The target is the CUB domain of human Seizure 6-like protein.

Target sequence: CGGELSAVAGVVLSPNWPEPYVEGEDCIWKIHVGEEKRIFLDIQFLNLSNSDILTIYDGDEVMPHILGQYLGNSGPQKLYSSTPDLTIQFHSDPAGLIFGKGQGFIMNYIEV

Starting nanobody binder (numbered sequentially, not by an antibody scheme): QVQLQESGGGLVQPGGSLRLSCAASGFTISNSRLSWVRQAPGEGREWVSDIFVGFDITFYADSVKGRFTIARDNVKNTLYLLMDSLKSDDTAVYYCARARLQGGYGDLSNYDHWGQGTQVTVSS

All structures and changes in binding described here come from a computational assessment of predicted interfaces, and none is measured.

The first variant combines the binder mutations I57T, F59V and Q102M, and its predicted affinity is lower than that of the starting design. Originally, I57 and F59 in CDR2 rest against target Q44/N108 and A9/I110, respectively, while Q102 in CDR3 hydrogen-bonds to target W29 and the backbone of L13. The variant cannot be placed reliably on the target. Smaller CDR2 side chains and the loss of the glutamine amide may all contribute, and the starting design remains the parent sequence.

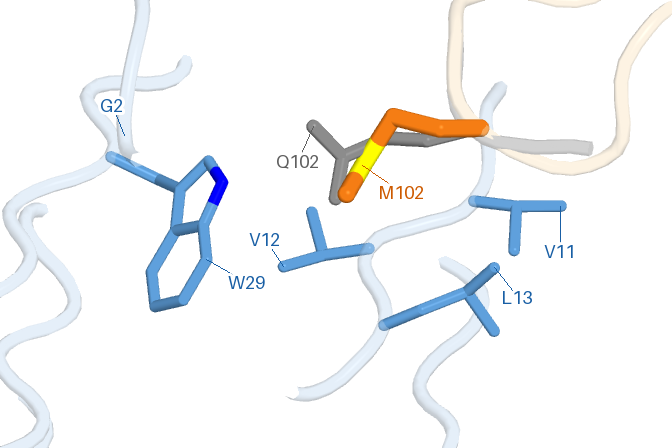
Binder Q102M near target V12, L13 and W29, with the old side chain in gray, the new one in orange and target residues in blue. Here and below, any dashes link polar atoms that lie close in one sampled model; the text counts only contacts that most of the models share.

G104A, in CDR3, weakens predicted binding. The glycine only grazes target L5, A7, A9 and G10, and with alanine no dependable complex emerges. An added methyl group could alter the conformations open to the loop, but the contacts do not establish a cause.

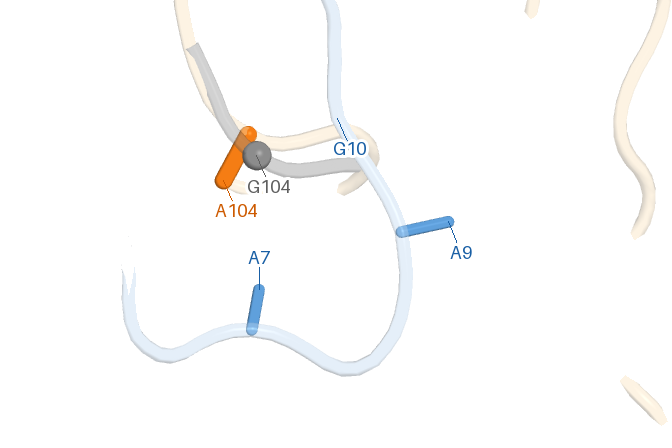
Binder G104A beside target A7, A9 and G10.

With Q102E, predicted affinity rises. Glutamate preserves the packing against target V12 and L13 and the hydrogen bonds to W29 and the L13 backbone, and it now packs against W29 as well, although binder F55 loses contact with target W17. A carboxylate is a strong hydrogen-bond acceptor, which probably suits a site offering indole and backbone NH groups. This variant becomes the parent sequence.

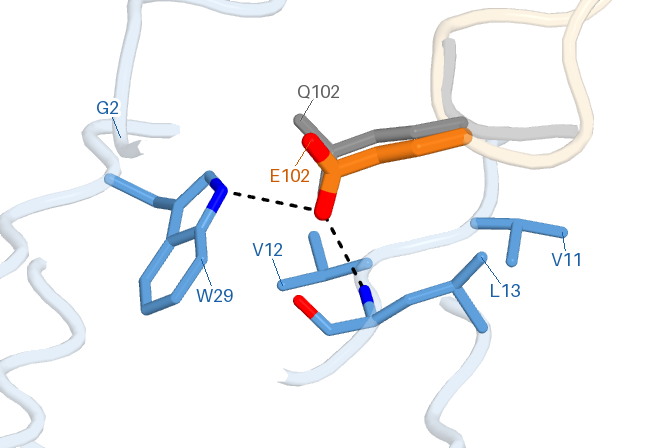
Binder Q102E with target V12, L13 and W29.

The CDR3 mutations R100K, L101G and E102Y together leave predicted affinity about the same. Binder position 100 has no persistent contact either way, and G101 only brushes the target L13 that leucine packed against. Y102 gives up the glutamate's hydrogen bonds, instead bonding to the backbone of target G2 and lying against L5 and W29. CDR2 contacts also rearrange, with binder F52 and F55 gaining target W17. Gains and losses may cancel, and the parent sequence is retained.

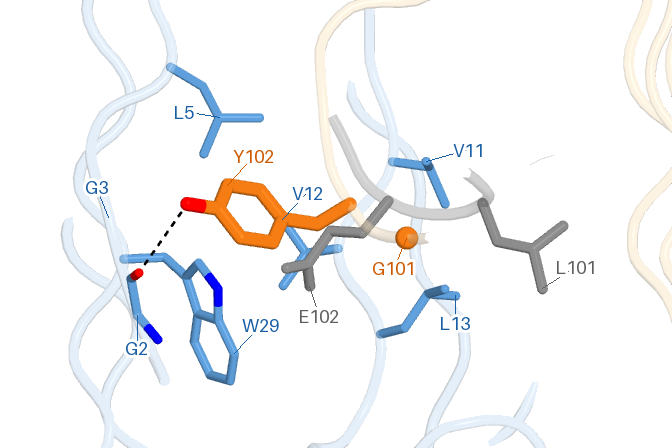
Binder E102Y and L101G among target G2, L5, L13 and W29.

Combining F55N, R100K and G104A makes predicted binding much weaker. In the parent sequence, F55 in CDR2 covers target Q44, F45 and I106, whereas R100 has no regular partner and G104 makes only glancing contact. The variant has no well-defined binding mode. G104A is unfavorable in the starting design, but its share of this loss is unknown.

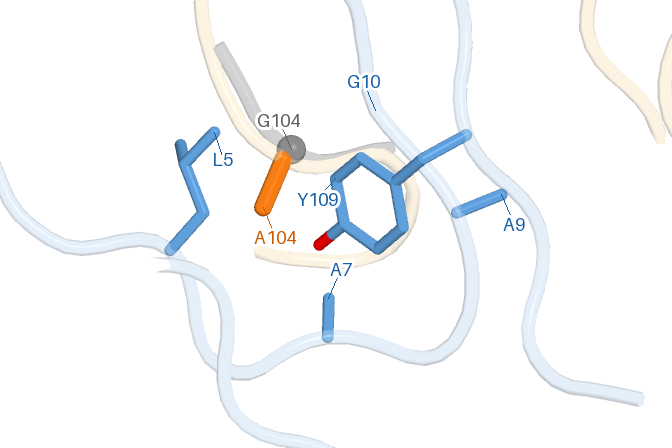
Binder G104A near target L5, A7, A9, G10 and Y109.

F55N alone lowers predicted affinity and leaves the binder's placement uncertain. A small polar amide replaces the ring that lies against target Q44, F45 and I106. In this parent sequence, at least, nothing appears to compensate for the loss of that largely hydrophobic packing.

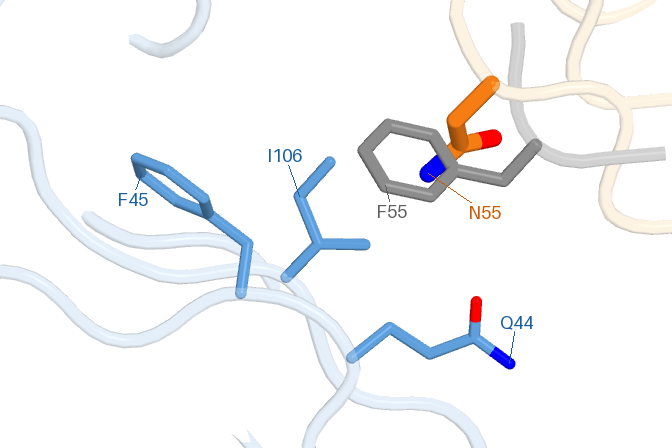
Binder F55N facing target Q44, F45 and I106.

Predicted affinity falls sharply with F55M, E102W and G103Y, and no reliable complex is obtained. The mutations remove the binder's F55 ring and the carboxylate that bonds to target L13 and W29. They also put a bulky ring at binder G103, whose backbone pairs with that of target V11. Such close pairing may leave little room for a side chain, though the three effects cannot be separated.

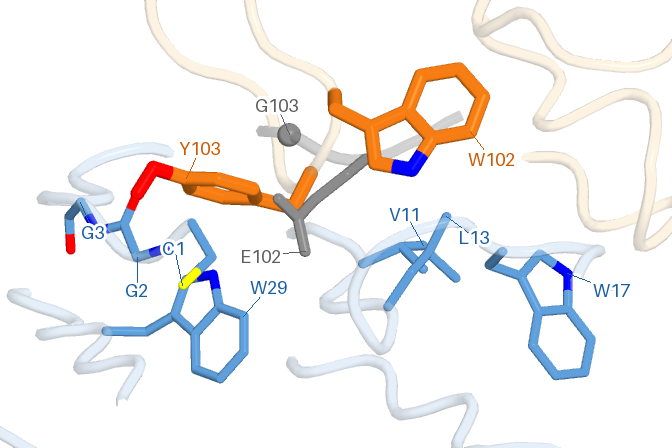
Binder G103Y and E102W with target V11, L13, W17 and W29.

G104T has essentially no effect on predicted affinity. Threonine packs against target L5 and A7, which glycine scarcely reaches. Elsewhere, binder N31 and F55 gain contacts with target P18 and W17, respectively, while binder L101 loses target L13. Position 104 can therefore hold a side chain, so simple crowding is an unlikely explanation for the alanine result. The mutation is not carried forward.

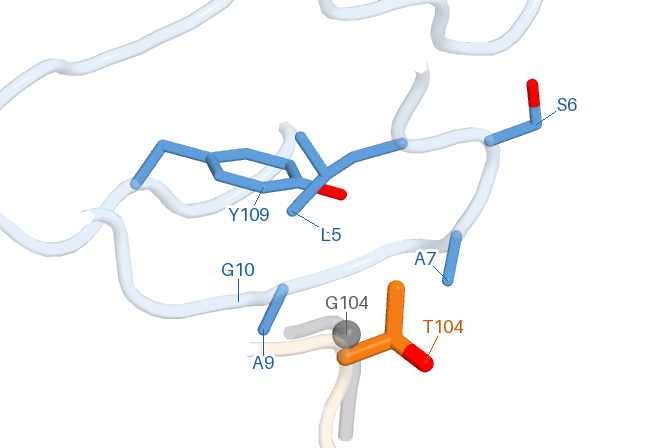
Binder G104T beside target L5, A7, A9 and G10.

For the variant carrying F52Y, I57D and L101F, predicted binding is much weaker. All three binder positions provide packing in the parent sequence: F52 against target V11, L13 and I106, I57 against Q44 and N108, and L101 against L13. The new arrangement is too uncertain to interpret. A hydroxyl on a hydrophobic patch, a charge in place of isoleucine and added bulk at position 101 are each plausible liabilities.

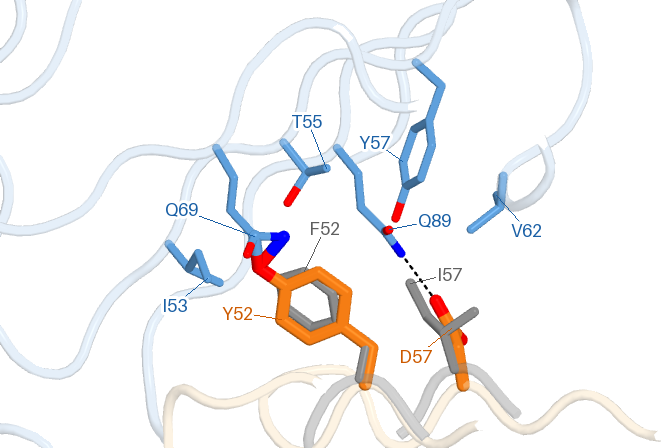
Binder F52Y and I57D near target I53, Y57 and Q69, with the old binder overlaid on the new pose.

F55Q, E102F and G103M produce a large fall in predicted affinity, with no trustworthy placement of the binder. Phenylalanine cannot reproduce the glutamate's hydrogen bonds to target L13 and W29, methionine may disturb the backbone pairing with target V11, and glutamine removes the ring beside target F45 and I106. No one mutation can be singled out.

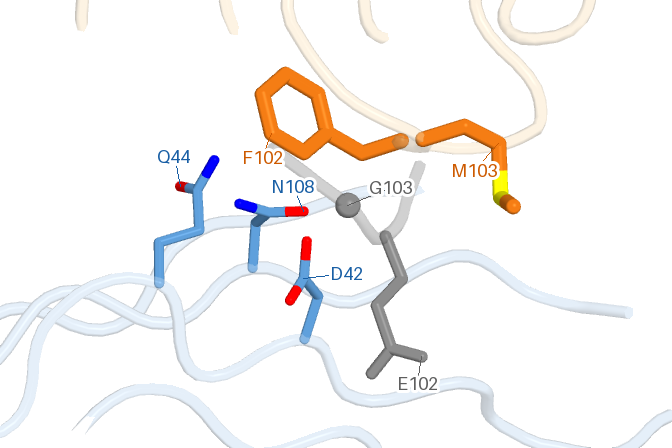
Binder E102F and G103M near target D42, Q44 and N108, with the old binder superimposed on the new pose.

When I57Q, G103V and G104E are introduced, predicted affinity is much lower. The parent sequence sets I57 against target Q44 and N108 and runs its two glycines along target A9 to V11; the variant's geometry is unresolved. Every variant that replaces binder G103 fares poorly, which suggests a need for glycine there, but each also carries other mutations.

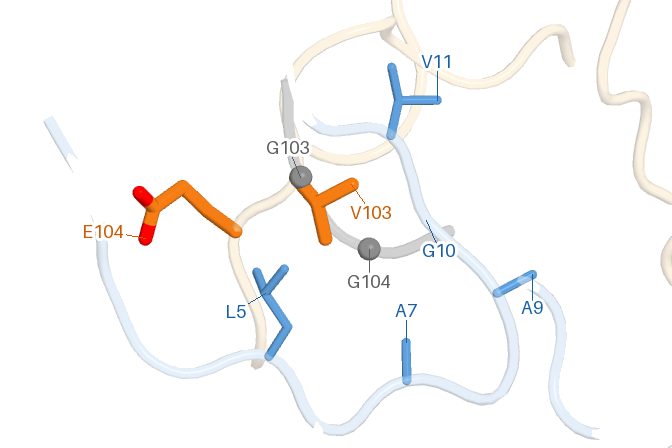
Binder G103V and G104E along target A7, A9, G10 and V11.

G54E, F55N and L101G together strengthen predicted binding. Binder E54, like the glycine before it, has no persistent target contact. N55 only skims target W17, F45 and I106, and G101 only skims V11 and L13, so the mutated sites themselves lose packing. Nearby, the backbone of binder T58 gains a hydrogen bond to target Q44, binder F59 exchanges target A9 for D42 and Q44, and binder I57 loses target N108.

Since F55N alone is unfavorable, its effect evidently depends on the accompanying mutations. The smaller side chains may let CDR2 settle differently, but no variant isolates the source of the gain. All three mutations enter the parent sequence.

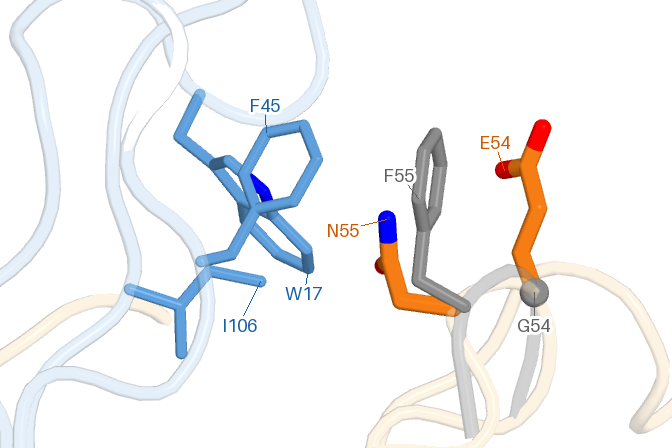
Binder F55N and G54E near target W17, F45 and I106, with the old binder overlaid on the new pose.

Predicted affinity is about unchanged by F59Y. Phenylalanine at this CDR2 position now lies against target D42, Q44, I106, M107 and N108. Tyrosine keeps most of that packing and adds hydrogen bonds to the backbones of target D42 and I106, which may only repay the cost of removing water from its hydroxyl. The parent sequence keeps F59.

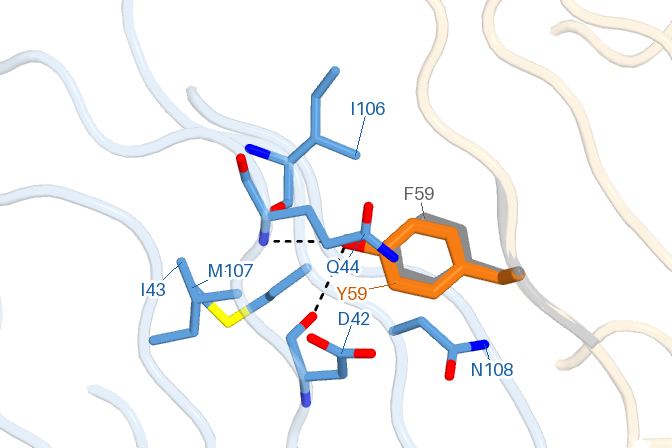
Binder F59Y among target D42, Q44, I106 and N108.

D112E, in CDR3, makes no appreciable difference to predicted binding. Neither acidic side chain contacts the target consistently, as fits a neutral result, and the mutation is not adopted.

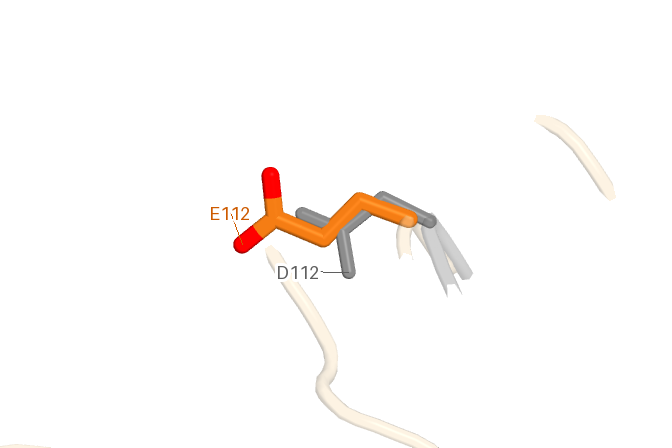
Binder D112E, with no target residue close enough to be drawn.

With F59Q, predicted affinity is slightly higher. The ring's broad packing gives way to light contact with target Q44 and N108. Binder R33 in CDR1 gains packing against target W17, while binder T58 loses its hydrogen bond to target Q44 and binder Y105 loses contact with target V11. Glutamine may suit these polar neighbors, but the contacts do not clearly explain the small gain. F59Q joins the parent sequence.

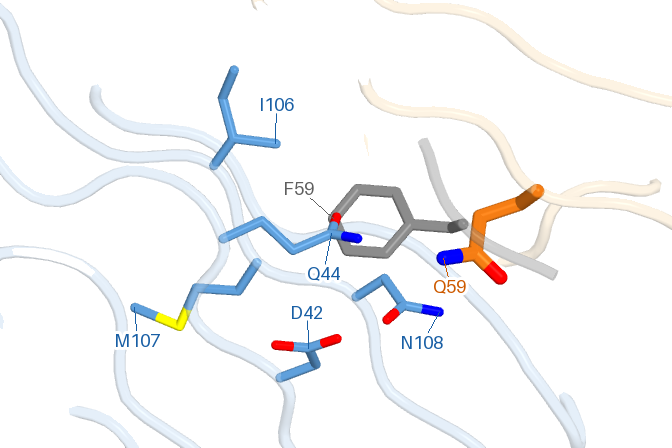
Binder F59Q with target D42, Q44, I106 and N108.

Y105T greatly weakens predicted binding. This CDR3 tyrosine pairs its backbone with that of target A9, packs against A9 and G10, and hydrogen-bonds to target N108. The variant yields no credible complex, possibly because the short, branched threonine cannot span that surface.

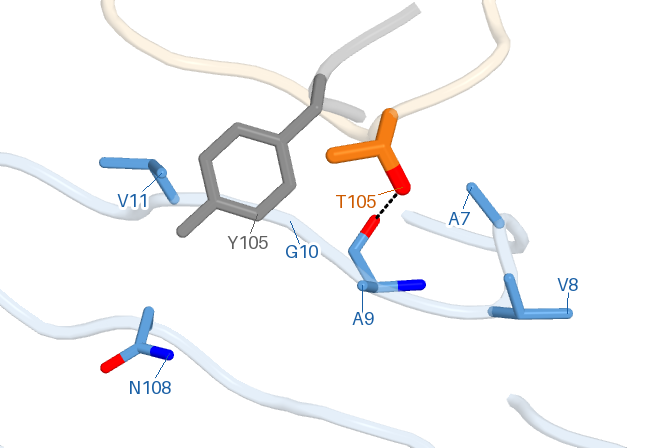
Binder Y105T near target A9, G10, V11 and N108.

Predicted affinity falls with Y105S. Serine retains the backbone hydrogen bond and packing with target A9 but loses G10 and N108. The binder shifts: its E54 takes over from R33 and F52 at target W17, its I57 gains target N108, and its E102 loses target V11. Because the backbone pairing survives, the result points to a role for the tyrosine side chain itself.

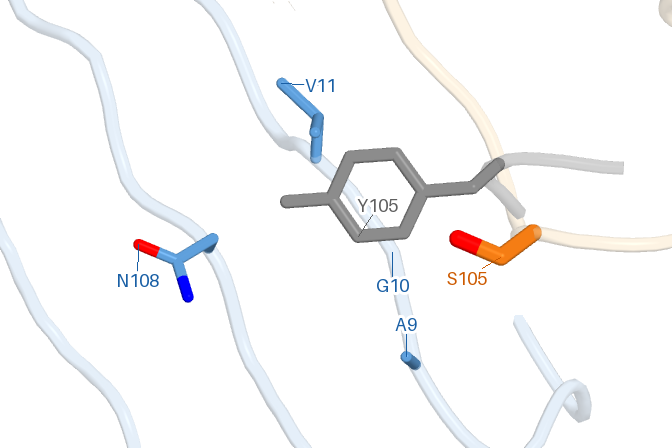
Binder Y105S beside target A9, G10, V11 and N108.

The G104F variant has lower predicted affinity. Where glycine lightly touches target A7, A9 and G10, phenylalanine packs against A7 and forms a backbone hydrogen bond with target Y109. Binder I57 and Y105 gain target F45 and V11, respectively, while binder R33 loses target W17. The added contacts bring no net benefit, perhaps because the loop pays a conformational cost.

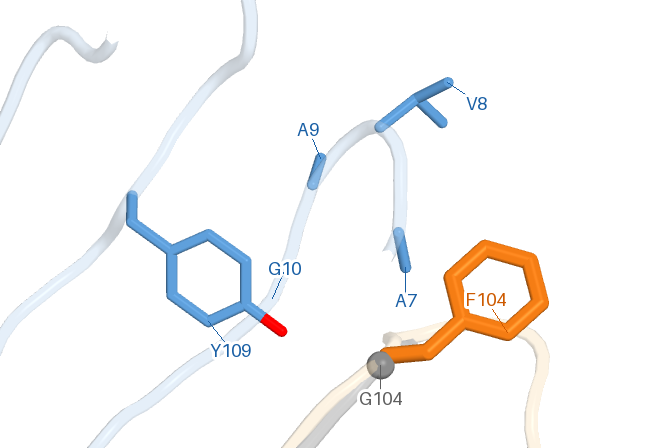
Binder G104F with target A7, A9, G10 and Y109.

E102G lowers predicted affinity substantially, and the binder no longer has a well-defined position. Glycine removes the side chain that packs against target V11, L13 and W29 and hydrogen-bonds to W29 and the L13 backbone. This single mutation supports the view that binder E102 is an anchor.

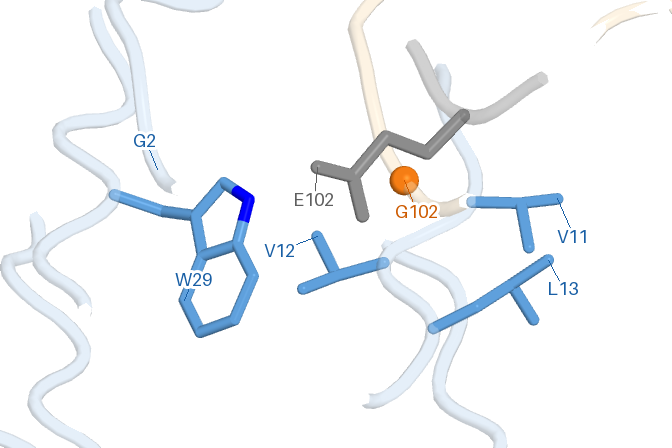
Binder E102G near target V11, L13 and W29.

The best design overall is the parent sequence established by F59Q, which carries G54E, F55N, F59Q, L101G and Q102E. Its predicted binding is much stronger than that of the starting design, and its interface is modelled with moderate confidence.

Final sequence: QVQLQESGGGLVQPGGSLRLSCAASGFTISNSRLSWVRQAPGEGREWVSDIFVENDITQYADSVKGRFTIARDNVKNTLYLLMDSLKSDDTAVYYCARARGEGGYGDLSNYDHWGQGTQVTVSS

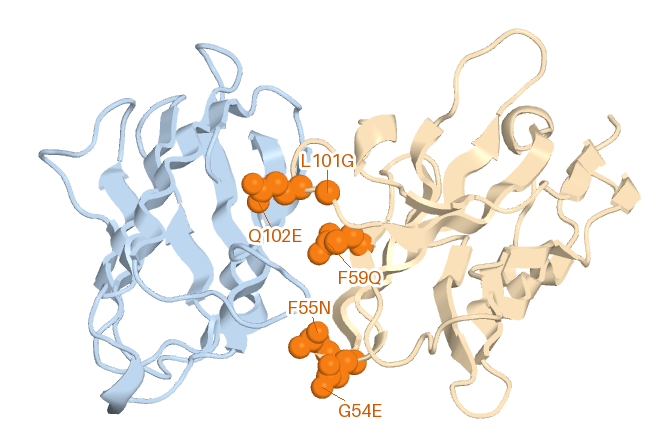
The final complex, with the target in pale blue, the binder in pale orange and side chains that differ from the start as orange spheres.

The predictions favor a binder whose CDR3 runs along the target strand from A9 to L13. At binder position 102 they prefer glutamate, which accepts hydrogen bonds from target W29 and the L13 backbone; glutamine does less well, and tyrosine is tolerated in one combination. Binder G103 pairs with the backbone of target V11 and seems best left as glycine, although it is never mutated alone. Position 105 favors tyrosine, which combines backbone pairing at target A9 with a side chain that reaches G10 and N108.

Outside CDR3, the favored design sets the nonpolar ring of F52 against target V11, L13, W17 and I106, supported by I57 against target Q44 and R33 against target W17. These roles rest mainly on modelled contacts, as none is tested by a single mutation. Binder position 59 needs no ring and slightly prefers glutamine, while asparagine at 55 is favorable only in the company of G54E and L101G.

The predictions argue against removing the side chain at binder position 102, shortening Y105, or placing alanine or phenylalanine at 104, where threonine is merely neutral. Extra contacts at positions 59 and 104 do not raise predicted affinity, so preserving the CDR3 hydrogen bonds and the packing around them appears to matter more than enlarging the interface.